# Designing a minibinder for a bacterial MPN domain-containing protein

The target is a bacterial MPN domain-containing protein.

Target sequence: MVVEISKHALEGMKEHAERGYPDEVCGVMMGDGGVVSEFAECRNLNTERAHDRYELDPLSFNSADTAAREKNLNIVGIYHSHPDHPARPSETDRVRAWGGWGYLIMSIEKGSLKDSTLWYLNEETGQFERADFSVRD

Starting binder sequence: MKKREEMTAEERLRNGSASLNDLIELAKEYGLNFIEFMEVFAELIEEGKPYEEFEKMIEEYKAR

Modelled complex:
Amino acid sequence: MVVEISKHALEGMKEHAERGYPDEVCGVMMGDGGVVSEFAECRNLNTERAHDRYELDPLSFNSADTAAREKNLNIVGIYHSHPDHPARPSETDRVRAWGGWGYLIMSIEKGSLKDSTLWYLNEETGQFERADFSVRD
Amino acid sequence: MKKREEMTAEERLRNGSASLNDLIELAKEYGLNFIEFMEVFAELIEEGKPYEEFEKMIEEYKAR
């Protein structure tokens, strides 16, 4: 499970999410040993204004997976933004989640990061459970 | 032409518009763990094969 996110990765994901406002963005977190040290932006294929659904481009994902392997890292989770909504998973987020990944949700309110939360799908209950993480300089 | 949101996940796969989220859903339907499913999908993409080949590649993977 992710327990730390490097400042580099968090700032990069923040910049991506703020740049994409008011649209939802998404991407992948890359790490080893419970530490996220890198990230990659992915294209969100969803062009609709309904903000409870993102559609991560699998070509972006495959490119990110290749980049992670070159760095001896793995994709350990997904991040996406909630423009002007809380950093909490929607029902759509829950039913479309894979239990092997952490889901970082970033609330971007009026163009600025307000909150970041990390979630894991509990496969026994089918519910997201919030996980804590620290930021490492 | 249908809007993306009016298609099934299978229809989006066949026309090349499936998202990663669609692929998570489809892996269950094809009877593979999601990581295994993505390995076959990545091979399809890397080899430039048409999506019509995907079902065959899945069946070949399962036969190993």

All structures and binding changes here are computational predictions, not measurements.

## Step 1: A42R

If we swap in A42R, does the binder hold onto the target any differently?

Result: Yes, it is predicted to hold on far better.

A42, in the binder's third helix, only grazes target N62. Arginine reaches further, hydrogen bonding to target N62 and T66 and forming a salt bridge with D65. These links probably outweigh its proximity to the target's positive R69, which now pairs with binder E39. This design becomes the running best.

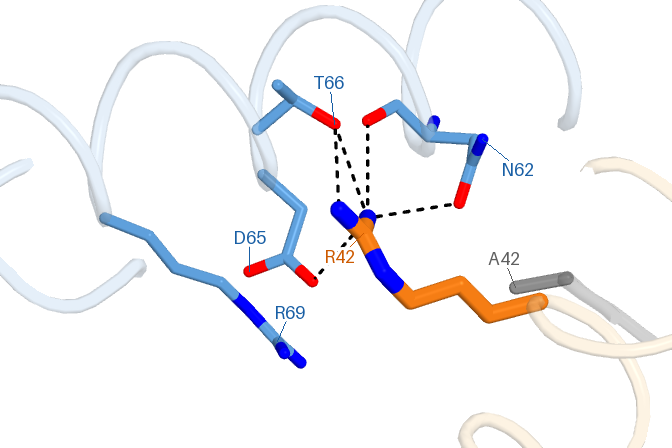
A42R near target N62, D65, T66 and R69, with the old side chain gray, the new one orange and target residues blue. These views use one predicted model apiece and draw its polar contacts as dashes; the text counts only contacts that most of the models share.

## Step 2: S19D/I24V

If we make S19D/I24V, do we lose affinity?

Result: Yes, predicted affinity falls.

Binder loop residue S19 hydrogen bonds to target E55. Aspartate gains a salt bridge with target R96, but trades that hydrogen bond for a negative charge beside E55. In the second helix, V24 still touches target W98, as isoleucine does. Repulsion is a plausible cause, though either replacement could contribute. Neither is kept.

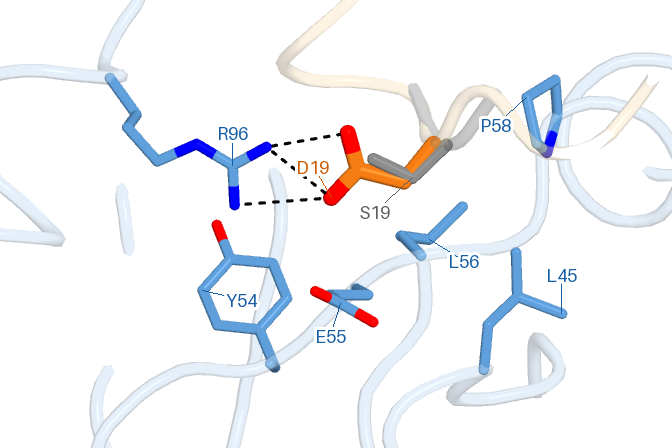
S19D with target E55, L56 and R96.

## Step 3: F34W

Does F34W render the binder less effective at binding the target?

Result: No, it is predicted to be more effective.

Both side chains lie against target W98 and W101 from the third helix, and tryptophan's broader ring may cover them better. Elsewhere, binder E25 gains a salt bridge with target R96. F34W joins A42R in the running best.

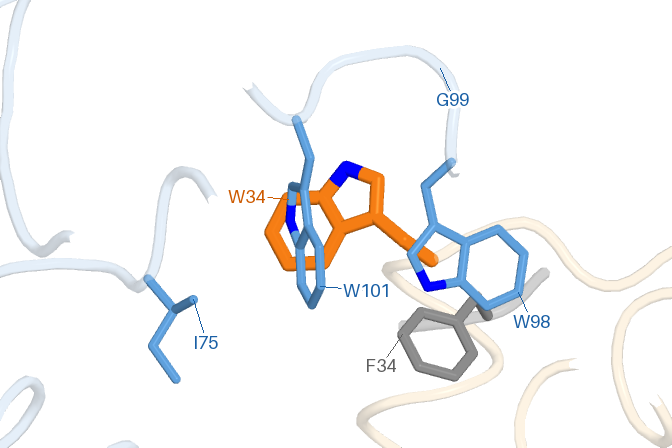
F34W beside target W98, G99 and W101.

## Step 4: R42L

If the binder carried R42L, would its binding get stronger?

Result: No, modelled binding would weaken sharply.

Leucine touches target P58, L59 and N62, but cannot form arginine's salt bridge with D65. The binder shifts, and its second helix loses contacts with target R96, A97 and W98. Together with step 1, this suggests that position 42 needs polar reach more than hydrophobic bulk. R42 stays.

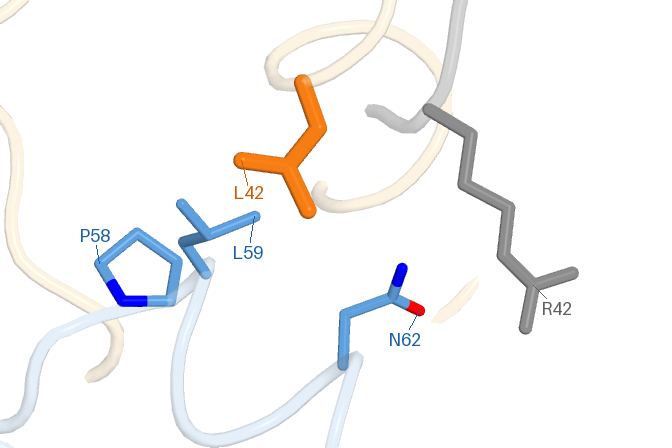
R42L with target P58, L59 and N62, the old binder laid onto the new pose.

## Step 5: A27Y/E46V

Does swapping in A27Y/E46V change the binder's hold?

Result: Yes, its predicted hold is much weaker.

A27, in the second helix, brushes target W98, while the larger tyrosine finds no lasting contact. In the third helix, E46V gives up a salt bridge with target R69 and rests against N62. Losing that charge pair probably hurts, but the replacements cannot be judged separately. Both are dropped.

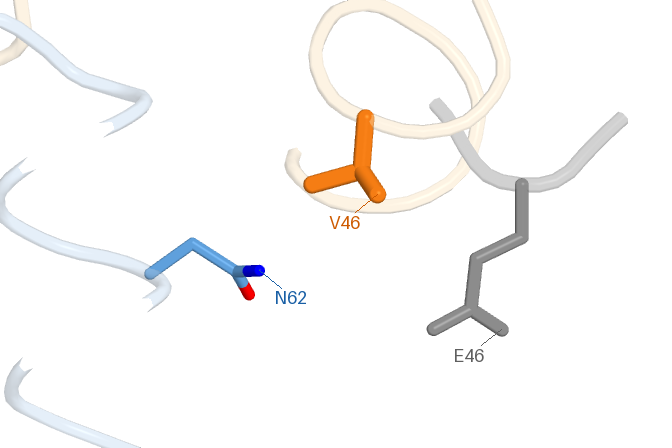
E46V near target N62, the old binder laid onto the new pose.

## Step 6: F41M

If we make F41M, do we lose affinity?

Result: Yes, computed affinity drops.

From the third helix, F41 spans target P58, F61 and N62. Methionine retains only F61, suggesting that a flexible chain covers this patch less well than a flat ring. The running best keeps F41.

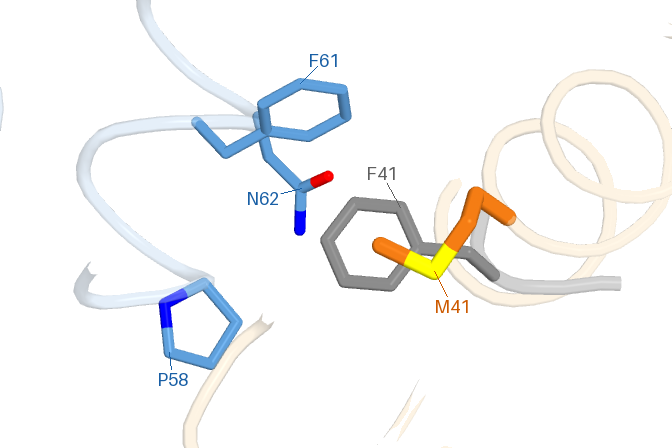
F41M against target P58, F61 and N62.

## Step 7: W34R/I45A

Does W34R/I45A make the binder less effective?

Result: No, it is expected to bind more effectively.

R34 preserves tryptophan's contacts with target W98 and W101 and adds a hydrogen bond to the backbone of G99. Arginine can lie along aromatic rings while its tip donates hydrogen bonds, which may suit this loop. Further along the third helix, I45A gives up target L59 and only skims N62. Neither replacement can take sole credit, and both enter the running best.

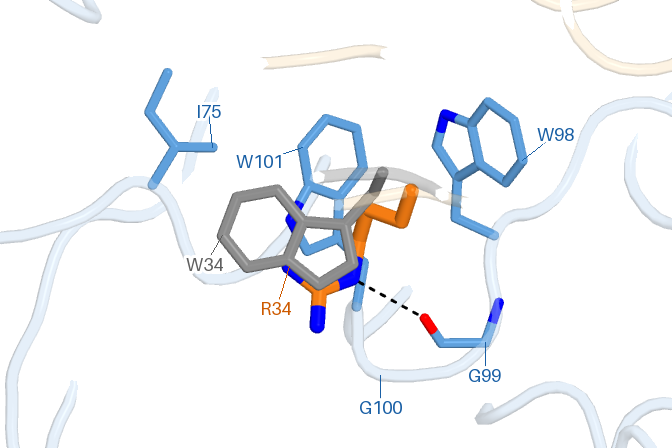
W34R with target W98, G99 and W101.

## Step 8: R4L

Would a binder carrying R4L bind more strongly?

Result: No, predicted binding would weaken instead.

R4, in the binder's opening loop, lies against target L45 and E55. Leucine loses E55 and hardly reaches L45, perhaps because it is shorter and lacks a charge to complement the glutamate. R4 is retained.

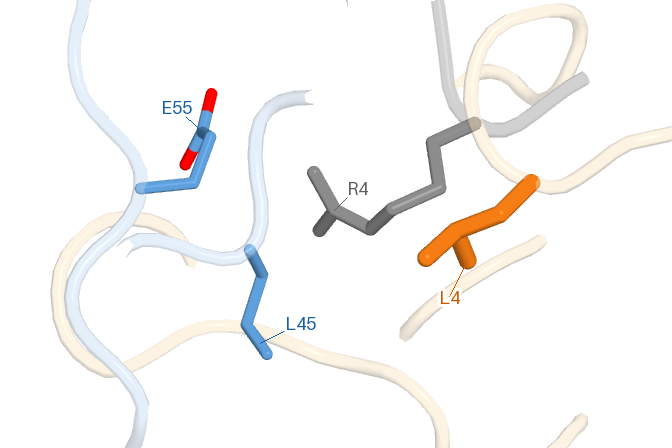
R4L near target L45 and E55.

## Step 9: F37V

If we swap in F37V, does the binder hold on any differently?

Result: Yes, it loses much of its predicted hold.

Valine still touches target W98 from the third helix, but binder A27 loses W98, and binder E25 and K28 no longer nestle against target R96. The phenylalanine ring may therefore help position the second helix too. F37 stays.

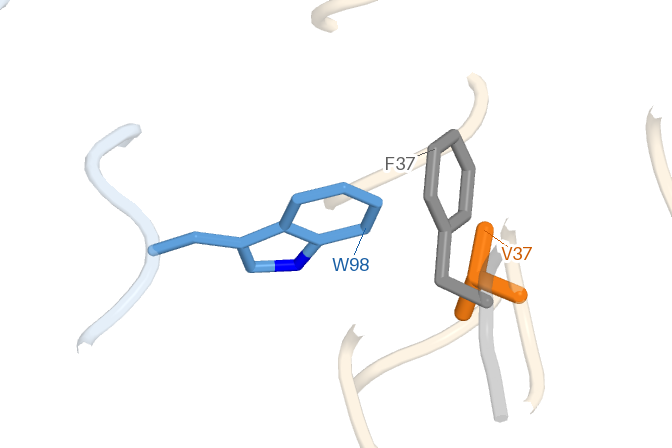
F37V beside target W98.

## Step 10: Y51F

Do we lose affinity with Y51F?

Result: No, predicted affinity is about the same.

Binder loop residue Y51 rests on target P58 and L59 and hydrogen bonds to the P58 backbone. Phenylalanine keeps the ring contacts without that bond, so the hydroxyl appears dispensable. The running best is unchanged.

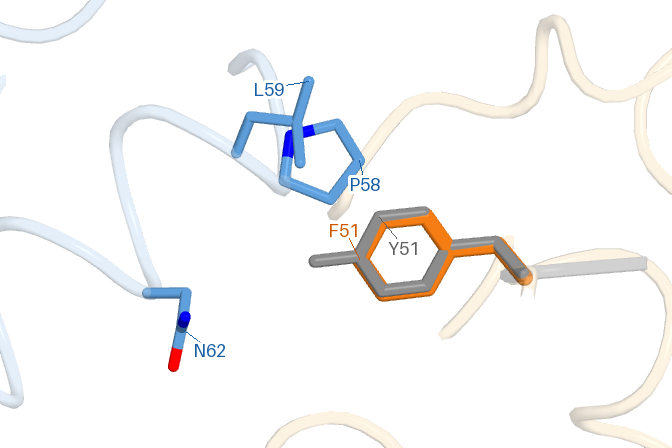
Y51F with target P58 and L59.

## Step 11: A18W/F37V

Does A18W/F37V render the binder less effective?

Result: Yes, far less effective, by prediction.

Binder loop residue A18 grazes target L45 and P58, while tryptophan settles against P58. V37 still meets target W98, but the second-helix contacts lost in step 9 disappear again. F37V alone could explain the drop, and A18W does not rescue it. Both are discarded.

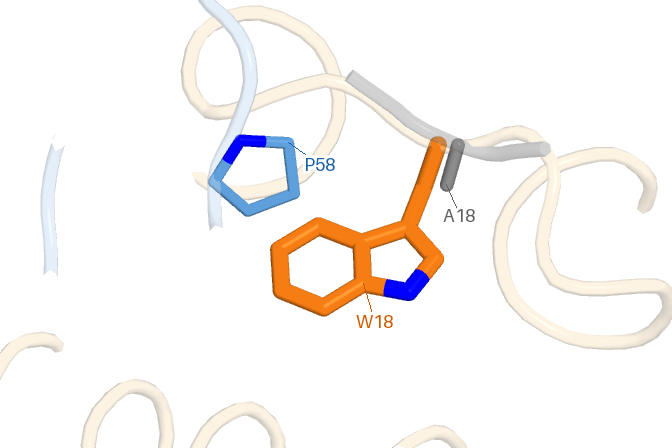
A18W beside target P58.

## Step 12: F37N

If the binder carried F37N, would binding get stronger?

Result: No, it is predicted to get much weaker.

Asparagine also touches target W98, yet binder R34 loses that ring, and binder E25 and K28 again lose close contact with target R96. With both a small polar and a small hydrophobic residue faring poorly, F37's aromatic bulk seems important. It remains.

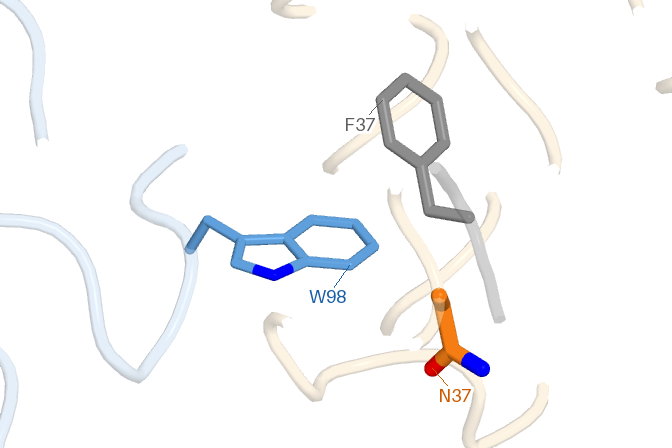
F37N beside target W98.

## Step 13: E25S/R34N

Does swapping in E25S/R34N alter the binder's hold?

Result: Yes, the modelled hold loosens greatly.

In the second helix, E25S removes the salt bridge with target R96. R34N loses target W98, W101 and the hydrogen bond to G99. Neither new residue makes a stable target contact, probably because both are too short, though their shares of the loss are unknown. Neither is kept.

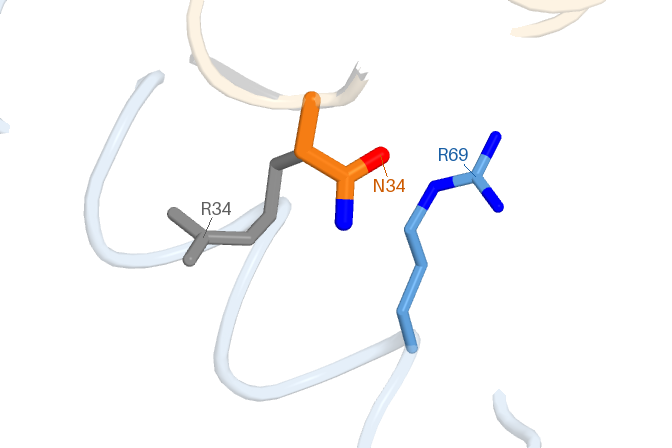
R34N with target R69, the old binder laid onto the new pose.

## Step 14: R34V/Y51F

If we make R34V/Y51F, do we lose affinity?

Result: Yes, predicted affinity falls steeply.

V34 touches target W98 and W101 but cannot reproduce arginine's hydrogen bond to G99. The binder shifts, and F51 leaves target P58 and L59. Since Y51F alone changes little, valine is the likelier cause. Phenylalanine and tryptophan also lack that bond at position 34, so size probably matters too. The running best stands.

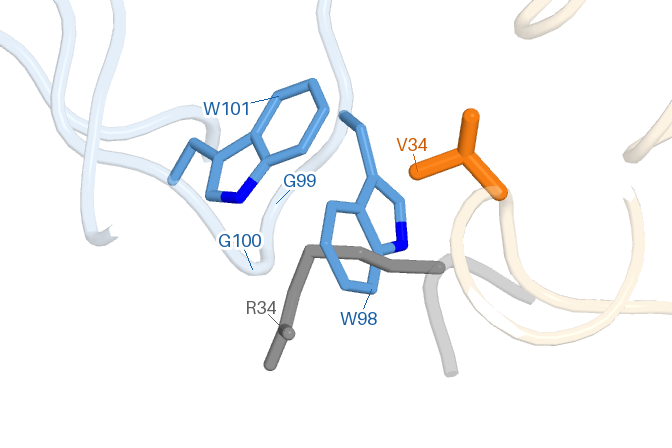
R34V with target W98, G99 and W101.

## Step 15: L20M

Does L20M make the binder less effective?

Result: Yes, it is computed to be less effective.

Early in the second helix, L20 forms a backbone hydrogen bond with target L56 and touches L56 and F61. Methionine keeps all this and adds target P58. However, binder F41 loses P58, and binder N21's hydrogen bond moves from the target's L56 backbone to Y54. Methionine may be unsettling its neighbours, so L20 stays.

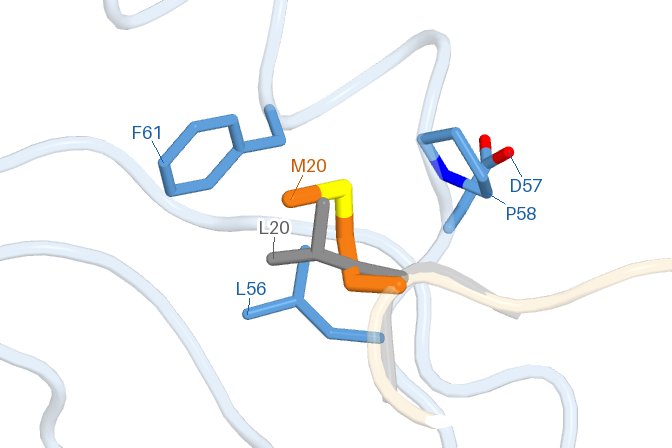
L20M with target L56, P58 and F61.

## Step 16: F41L

Would F41L strengthen binding?

Result: No, predicted binding would weaken.

Like methionine, leucine keeps target F61 but loses P58 and N62. Binder E25's salt bridge with target R96 also disappears. Hydrophobicity alone seems insufficient here without the ring's breadth, and F41 is retained.

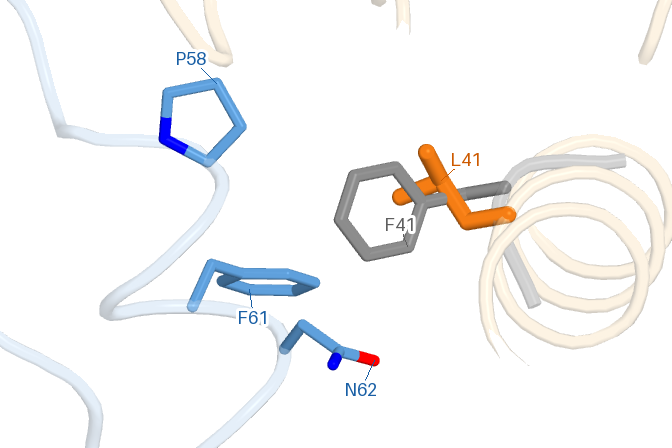
F41L against target P58, F61 and N62.

## Step 17: R4P/I24Q

If we swap in R4P/I24Q, does the binder hold on any differently?

Result: Not really; the predicted hold is much as before.

Proline abandons R4's contacts with target L45 and E55. Q24 keeps isoleucine's contact with target W98 and adds hydrogen bonds to W98 and the R96 backbone, while binder E25 loses its salt bridge. Gains and losses may cancel, although this pair cannot establish that. Neither replacement is carried forward.

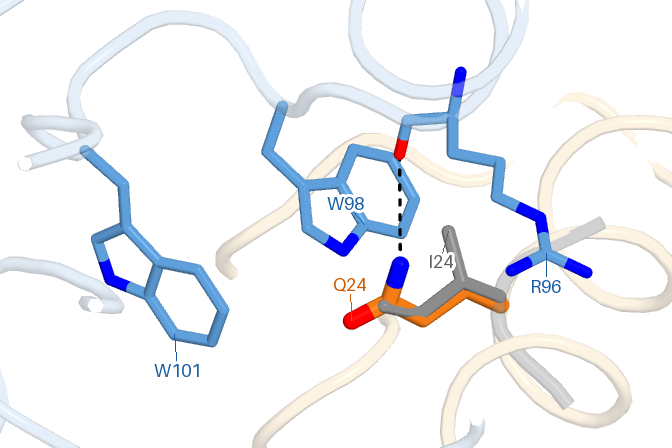
I24Q with target R96, W98 and W101.

## The final design

The best design overall comes from step 7. It carries F34R/A42R/I45A and is predicted to bind far better than the starting binder, with a confidently modelled interface.

Final binder sequence: MKKREEMTAEERLRNGSASLNDLIELAKEYGLNRIEFMEVFRELAEEGKPYEEFEKMIEEYKAR

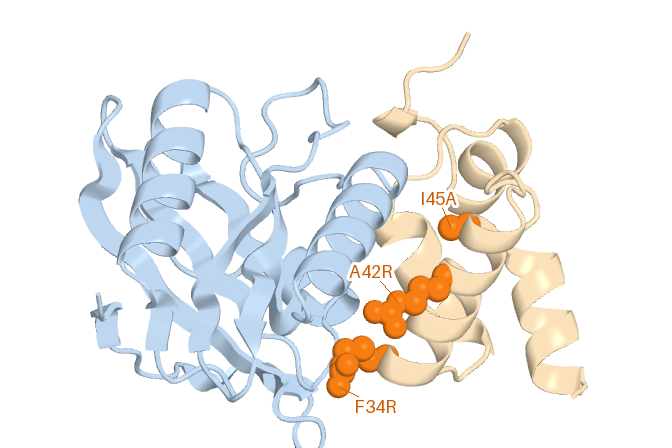
The final complex, with the target pale blue, the binder pale orange and side chains that differ from the start as orange spheres.

## What this target wants from a binder

Around target W98 and W101, the predictions favor large side chains: an aromatic ring at binder position 37, and tryptophan or arginine at 34. Arginine, which also reaches the target's G99 backbone, does best, though it arrives together with I45A.

At the target's P58 and F61 patch, they favor phenylalanine at binder position 41 and leucine at 20, whose backbone pairs with target L56. Either tyrosine or phenylalanine serves at binder position 51.

Among charged residues, the clearest preference is for binder R42 facing target D65. Binder R4 near target E55 also looks useful. Evidence for binder E25 and E46, opposite target R96 and R69, is less direct because each changes only alongside another replacement.

The predictions argue against small residues at binder positions 34 and 37, losing the ring at 41, leucine at 42 or 4 and, more tentatively, a negative charge beside target E55.